# An antibody Fv on the strand surface of HypC

The binder covers a patch of beta strands on the hydrogenase maturation factor HypC from Pseudomonadota, together with nearby loops and a helical stretch near the C terminus. On this surface, valine and isoleucine side chains lie beside charged arginines. The binder is an antibody Fv, with a heavy variable domain (VH) and a light one (VL).

Target sequence: MCLAIPARVVSVDSDEMAIVALEGIRKPVSTALLEEVAVGDYVLVHVGYALHKLSEEEAERTLQLMAEAGVLAEELEEMAGEPVVGTDA

Starting design: VH: QVQLVQSGAEVKKPGASVKVSCKGSGYTFTDHILHWVRQAPGQRLEWIGEILPYNGEAYYNQKFKGRVTLTVDISASTAYMELSSLRSEDTAVYYCARLVILDKKDVAFDVWGQGTLVTVSS VL: DVVMTQSPLSLPVTPGEPASISCRSSQSVLQSNGFTSTNWYLQKPGQSPQLLIYGVSNRFSGVPDRFSGSGSGTDFTLKISRVEAEDVGVYYCMQVTSTSVTFGQGTKVEIK

Predicted complex (target, then binder):
């Protein structure tokens, strides 16, 4: 499953790129859709793009809801580049 | 010019600890992840871990977890690697390296420190 | 965890001749959200490693065009079209993934 997932910006480069981190997983993403991005910001990530900023509270709540719904582990595996094990509906 | 300058060589006895420093200059220190890598004599390069300078959060190669601590002093633009319970096989040159994003999707180490030789001997 | 295996581990060369170094990773990128970045580094005698090739095939700034990288999946190659004396040293392939960094064993290139 490929959901949008909150992550924290941990590195920024020129050319509208950043590295985001969640749960020990780091991944480069494009920030081309955002006007300003700084380290420490939370962003919603989908398919290699930061879609918009989130507050820390919003990011934490979203991650908690994903964990309670049983989808967070799958999304973390996808973010890490591991194969997604089929999930029963 | 972007530079990473490391502290000088150390000689230690087994069981001691060592702390190596890496001072960054020529760039915004908190904007880039710093990695630590070592190289024992005649051996491959081996990843130790990385640190996020802006908040001090670190991620470790599982081989070193429990013996390595990575820290930063943002005001000094300096990262530190501390390795405890030293053994003779920890004799190596220790490097810091800066991670950058290239070509919009690839990452690499574009700047390396000069290396710090740590010798562990009785 | 990714394991990177290089061959050969020692490569004596004659100046002016081509050289080729192979690198195989134990796994490849399997998902759209994950990434793997494959790099080549040269460590000249007495120096820190320096970046040669990033993203499998892209030469880093200032790297001569006699160096080229290629590959896909799990198999990667660094080629030097005409070896020069200044090219001696140890060559490392490396992969960065979302969770780890892994180097090959290194290939020592030296003039015979």
């Amino acid at each position: 499953m490929c959901l949008a997932i909150p992550a924290r910006v941990v590195s920024v480069d020129s050319d509208e790129m950043a590295i985001v981190a969640l749960e020990g997983i780091r991944k480069p993403v494009s920030t081309a859709l955002l006007e300003e991005v700084a380290v420490g910001d939370y962003v919603l990530v989908h398919v290699g793009y930061a879609l918009h900023k989130l507050s820390e509270e919003e990011a934490e709540r979203t991650l908690q809801l994903m964990a309670e719904a049983g989808v967070l582990a799958e999304e973390l595996e996808e973010m890490a580049g591991e194969p997604v094990v089929g999930t029963d509906a | 010019q972007v530079q990473l300058v490391q502290s000088g060589a150390e000689v230690k006895k087994p069981g001691a600890s060592v702390k190596v420093s890496c001072k960054g200059s020529g760039y915004t220190f908190t904007d880039h992840i710093l990695h630590w890598v070592r190289q024992a004599p005649g051996q491959r390069l081996e990843w130790i871990g990385e640190i996020l300078p802006y908040n001090g959060e670190a991620y470790y190669n599982q081989k070193f977890k429990g013996r390595v601590t990575l820290t930063v002093d943002i005001s000094a633009s300096t990262a530190y690697m501390e390795l405890s319970s030293l053994r003779s096989e920890d004799t190596a040159v220790y490097y810091c390296a800066r991670l950058v994003i290239l070509d919009k999707k690839d990452v690499a180490f574009d700047v390396w420190g000069q290396g710090t030789l740590v010798t562990v001997s009785s | 965890d990714v394991v990177m295996t290089q061959s050969p581990l020692s490569l004596p060369v004659t100046p002016g001749e081509p050289a080729s170094i192979s690198c195989r990773s134990s796994q490849s990128v399997l998902q759209s959200n994950g990434f793997t970045s494959t790099n080549w580094y040269l460590q000249k005698p007495g120096q820190s490693p320096q970046l040669l090739i990033y993203g499998v095939s892209n030469r880093f700034s200032g790297v001569p065009d006699r160096f080229s990288g290629s590959g896909s999946g799990t198999d990667f190659t660094l080629k030097i079209s005409r070896v020069e004396a200044e090219d001696v040293g140890v060559y490392y392939c490396m992969q960065v993934t979302s969770t780890s960094v892994t180097f090959g064993q290194g290939t020592k290139v030296e003039i015979k």

Numbering runs sequentially along each chain rather than following an antibody scheme. Binder residues carry the label VH or VL, and unlabelled residues belong to HypC. All structures and binding effects here are computed predictions, so experiments might show something different. Each step makes one change to the template, meaning the best design so far.

## CDR-H1 and CDR-H2 on the strands

Step 1 makes the change VH D31S in CDR-H1. The aspartate lies against V12 and forms backbone-mediated hydrogen bonds with S11 and V12. With this change, interaction with the target is predicted to be disfavoured, and the template stays. The variant cannot be placed reliably, so its contacts are unknown. Serine has the same backbone groups, which suggests that the shorter side chain is the problem.

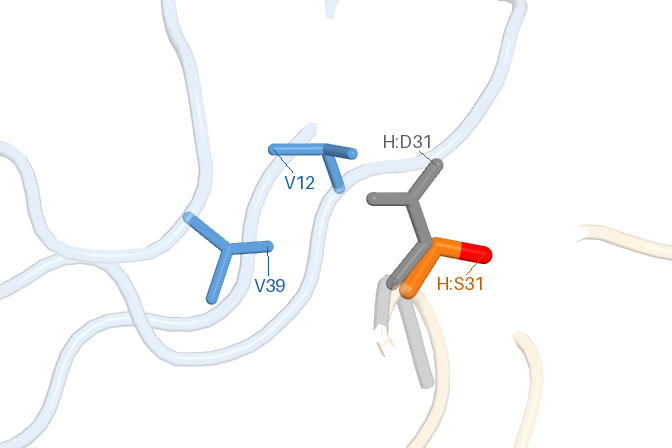
VH D31S is shown with the old side chain in gray, the new one in orange, and target residues V12 and V39 in blue. Dashes in these pictures mark polar contacts in a single prediction; the text goes by what most predictions agree on, which may be fewer bonds.

Step 2 tries VH Y54K in CDR-H2, where the tyrosine hydrogen-bonds to R8 and rests on R8, V10, V39 and G40. This variant is expected to leave the binder less able to bind HypC, and it is set aside. No dependable structure emerges. A lysine probably loses the ring's broad packing while bringing a positive charge close to R8.

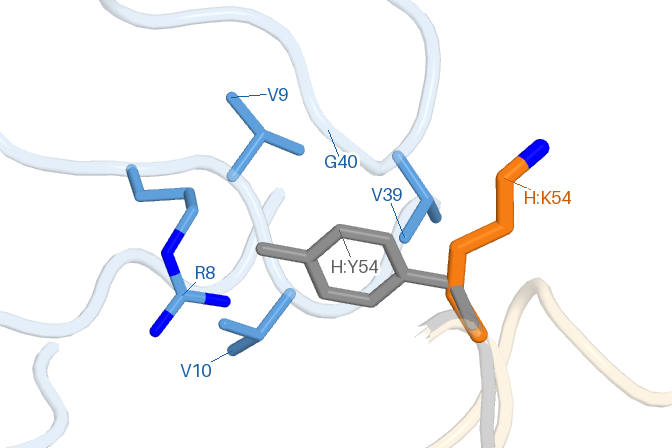
VH Y54K is shown with target residues R8, V9, V10, V39 and G40.

## The VL side of the interface

Step 3 introduces VL N33F in CDR-L1, replacing an asparagine that touches the helical residue E78. Predicted binding holds steady against the template, which is kept. The phenylalanine meets G81 instead, and VL Q31 stops packing against E82. The ring seems to trade peripheral contacts with no net benefit.

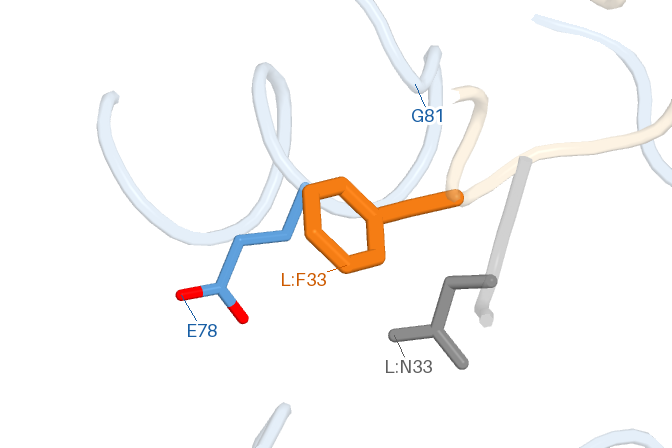
VL N33F appears beside target E78 and G81, with the old binder overlaid on the new pose.

Step 4 is VL S98Y in CDR-L3. The serine hydrogen-bonds to the backbone of R26 through both its backbone and its side chain, and it touches A80. In this variant, the modelled interaction is essentially unaffected, so the template stands. The tyrosine lies against G24 and I25 and keeps a backbone hydrogen bond to R26. The binder shifts, bringing VH K105 onto V84, while packing is lost between VH I33 and I19, VH E50 and R26, and VH Y59 and G24. These gains and losses plausibly cancel.

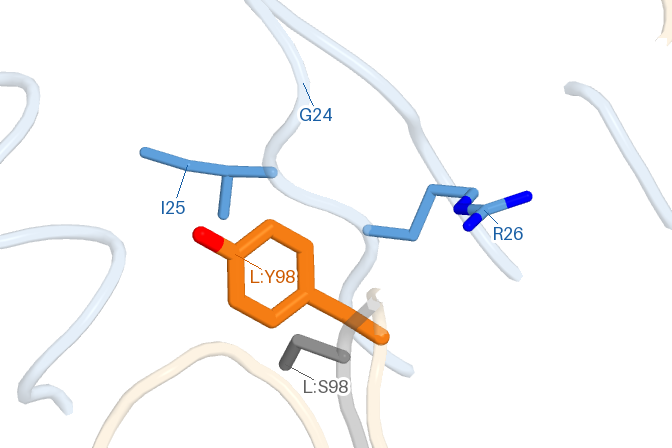
VL S98Y appears with target G24, I25 and R26, with the old binder overlaid on the new pose.

## VH contacts from R8 to I19

Step 5 makes the change VH E57D in CDR-H2, where the glutamate forms a salt bridge with R8. The variant is predicted to be less able to bind and is not kept. Its position on the target is uncertain. Aspartate has the same charge but is one methylene shorter, so reach or geometry may matter here.

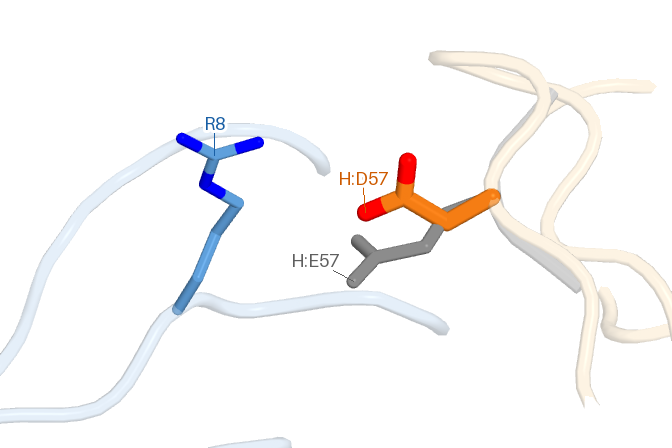
VH E57D is shown next to target R8.

Step 6 tests VH I33D in CDR-H1, whose isoleucine sits against S11 and I19. Computed binding deteriorates relative to the template, and the isoleucine stays. There is no trustworthy structure to inspect, but burying a carboxylate beside the nonpolar I19 would likely cost hydration and return little packing.

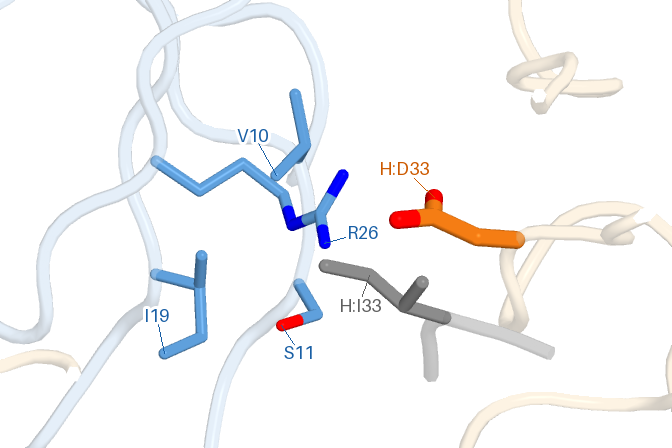
VH I33D is shown among target residues V10, S11, I19 and R26.

Step 7 moves to CDR-H3 with VH I101W. This isoleucine nestles against D13, M17, A18 and I19 and makes a backbone hydrogen bond to D13. With tryptophan here, interaction is predicted to be disfavoured, and the change is dropped. The new contacts cannot be assigned with confidence. Since both residues are hydrophobic, the bulk or shape of the indole is a plausible cause.

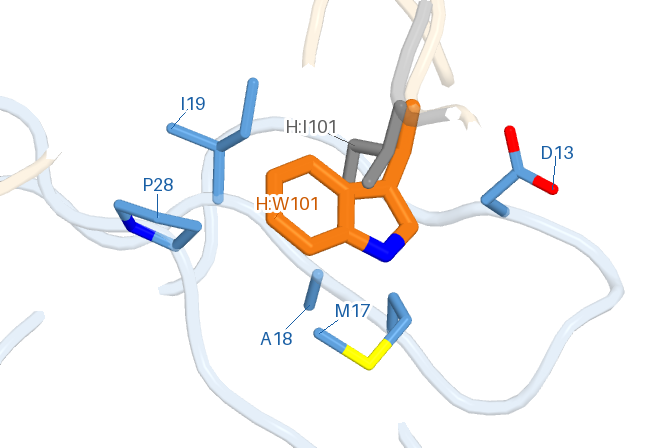
VH I101W is shown with target D13, M17, A18, I19 and P28.

Step 8 tries VH D31N, again replacing the aspartate that bonds to S11 and V12 and leans on V12. The change is expected to leave the binder better able to bind, and the variant becomes the template. Asparagine makes the same contacts, while VH E50 loses its packing on R26 and VL N33 loses its packing on E78. These contacts do not explain the gain. Together with step 1, the result hints that the position favours a neutral side chain of aspartate's size.

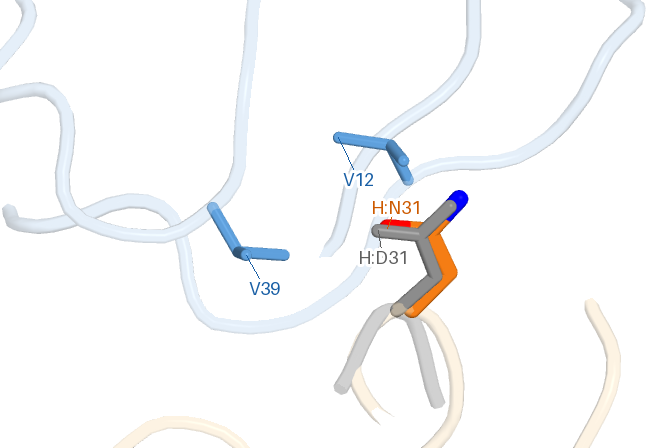
VH D31N is shown near target V12 and V39.

Step 9 introduces VH I33Q at the isoleucine that contacts S11 and I19. Predicted binding deteriorates sharply, and the template is unchanged. The variant has no reliable placement. Glutamine is uncharged, so charge alone cannot account for both results at this position. The more likely common cause is the loss of a compact hydrophobic side chain.

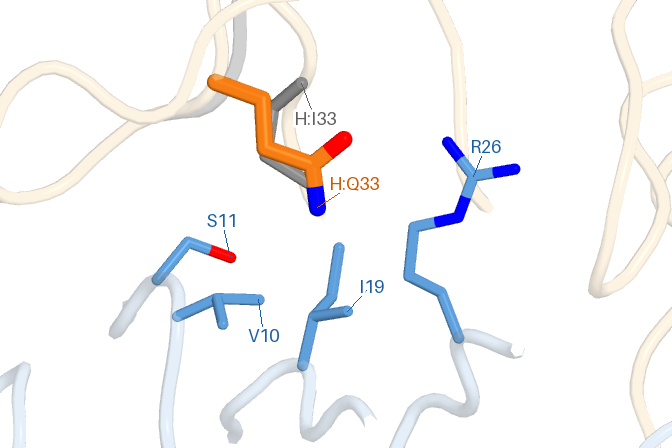
VH I33Q is shown among target residues V10, S11, I19 and R26.

Step 10 applies VH E57S to the glutamate paired with R8. In this variant, the computed interaction is strongly disfavoured, so glutamate is retained. The bound arrangement is again uncertain. Serine offers neither the charge nor the length of glutamate, and both losses may contribute.

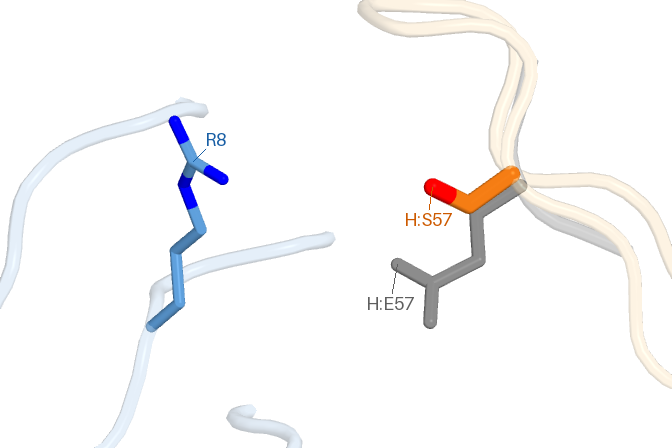
VH E57S is shown next to target R8.

## The loops facing P83 and P28

Step 11 makes the change VL Q27V in CDR-L1, where the template's glutamine rests on P83. The binder is predicted to be about as able to bind as before, and the change is not carried forward. Valine finds no consistent target contact, while VL N33 returns to E78. The contact with P83 appears to matter little.

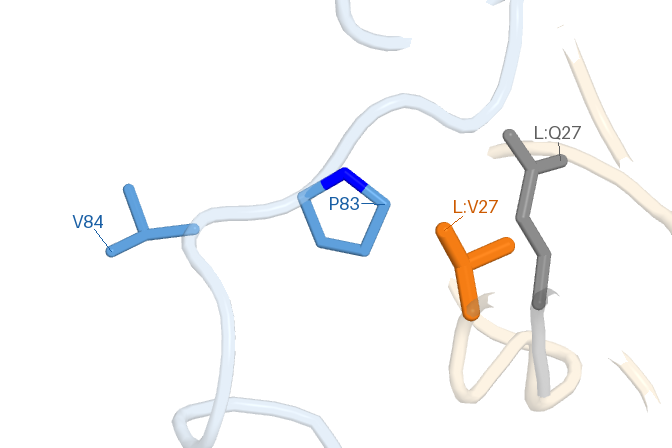
VL Q27V is shown beside target P83 and V84.

Step 12 tests VH V107L in CDR-H3, at a valine in light contact with I19 and P28. Modelled binding improves over the template, and the change joins VH D31N. Leucine packs against I19 and the binder shifts. VH H32 now meets D13 and VL S98 gains a backbone hydrogen bond to R26, while VH Y59 leaves G24 and R26. The longer side chain probably fills a gap over I19, although the rearrangement may also contribute.

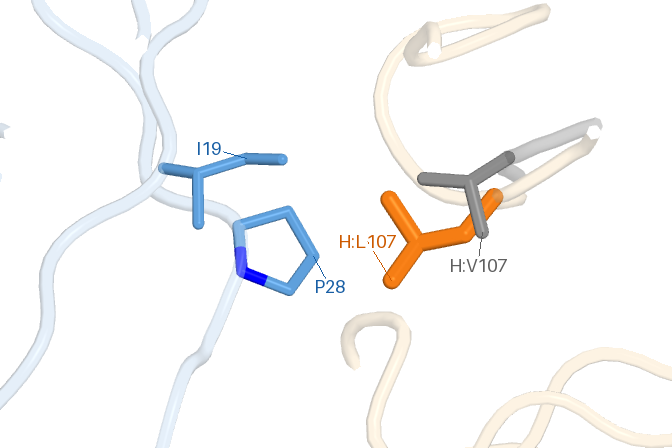
VH V107L is shown with target I19 and P28.

Step 13 tries VL S98W, replacing a serine now held to R26 by backbone hydrogen bonds. With tryptophan, predicted interaction is largely unaffected, and the serine stays. The indole spreads over I25, R26, K27 and P28, but the hydrogen bonds disappear. As with tyrosine, added aromatic packing seems only to offset what is lost.

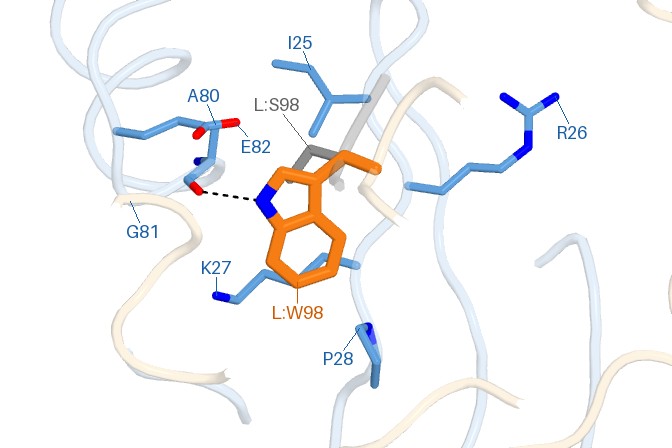
VL S98W is shown with target residues I25 to P28 and A80 to E82.

## CDR-H2 beside R8 and V10

Step 14 introduces VH E57Q at the glutamate that bridges to R8. The variant is expected to leave the binder less able to bind, and the template holds. Glutamine makes no lasting target contact, and the binder moves. Because it keeps glutamate's length without the charge, whereas aspartate keeps the charge without the length, the position appears to favour having both.

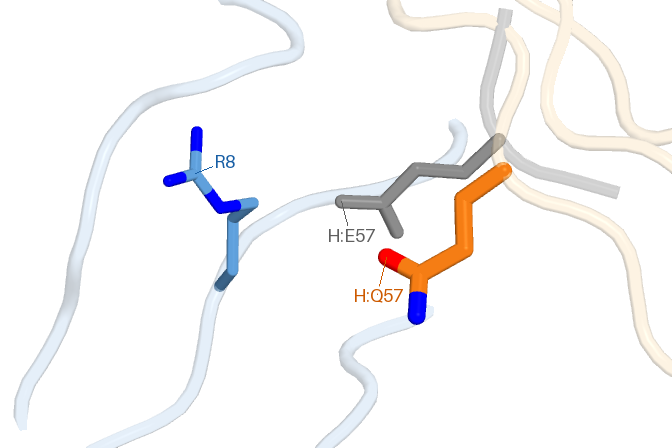
VH E57Q is shown next to target R8.

Step 15 makes the change VH L52Y in CDR-H2, where the leucine lies on V10. Predicted binding improves greatly over the template, and the change is kept. Tyrosine covers both V10 and A21, and packing is gained between VH I33 and V10, VH E50 and R26, and VH Y54 and R8. The salt bridge from VH E57 to R8 is lost, as is a backbone hydrogen bond from VL S98 to R26. The broader ring plausibly seats VH more snugly, enough to outweigh those losses.

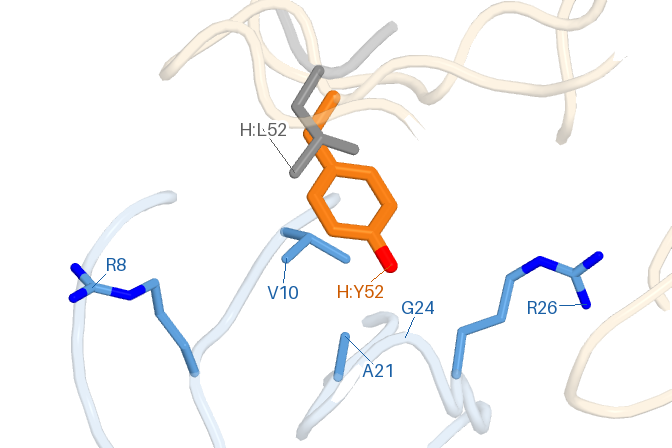
VH L52Y is shown with target R8, V10, A21, G24 and R26.

## The interface as a whole

The best design of the series carries VH D31N, VH V107L and VH L52Y. It is predicted to bind far better than the starting design, and its interface is modelled with confidence.

Final design: VH: QVQLVQSGAEVKKPGASVKVSCKGSGYTFTNHILHWVRQAPGQRLEWIGEIYPYNGEAYYNQKFKGRVTLTVDISASTAYMELSSLRSEDTAVYYCARLVILDKKDLAFDVWGQGTLVTVSS VL: DVVMTQSPLSLPVTPGEPASISCRSSQSVLQSNGFTSTNWYLQKPGQSPQLLIYGVSNRFSGVPDRFSGSGSGTDFTLKISRVEAEDVGVYYCMQVTSTSVTFGQGTKVEIK

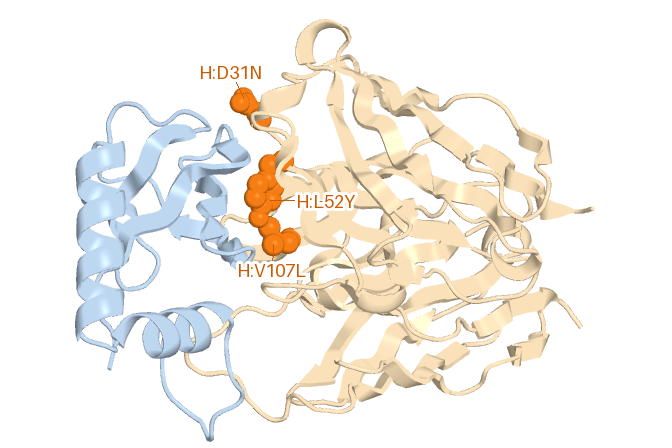
The final complex is shown with the target in pale blue, the binder in pale orange, and the side chains of VH D31N, L52Y and V107L as orange spheres.

The predictions favour a binder that covers HypC's nonpolar strand residues with well-fitted VH side chains. Tyrosine suits VH 52, over V10 and A21, and VH 54, where it also hydrogen-bonds to R8. Around I19, the preference is for aliphatic residues, with isoleucine at VH 33 and VH 101 and leucine at VH 107.

Polar contacts border this core. Asparagine is preferred at VH 31, beside S11 and V12, while R26 pairs with VH E50 and makes backbone hydrogen bonds with VL T97 and VL S98. Glutamate is favoured over every replacement tried at VH 57, although its salt bridge is absent from the final model and the position is not retested alongside VH Y52.

Larger aromatics at VL 33 or VL 98 and valine at VL 27 bring no predicted advantage. The changes to avoid, by these predictions, are polar residues at VH 33, lysine at VH 54, serine at VH 31, tryptophan at VH 101, and shorter or uncharged side chains at VH 57.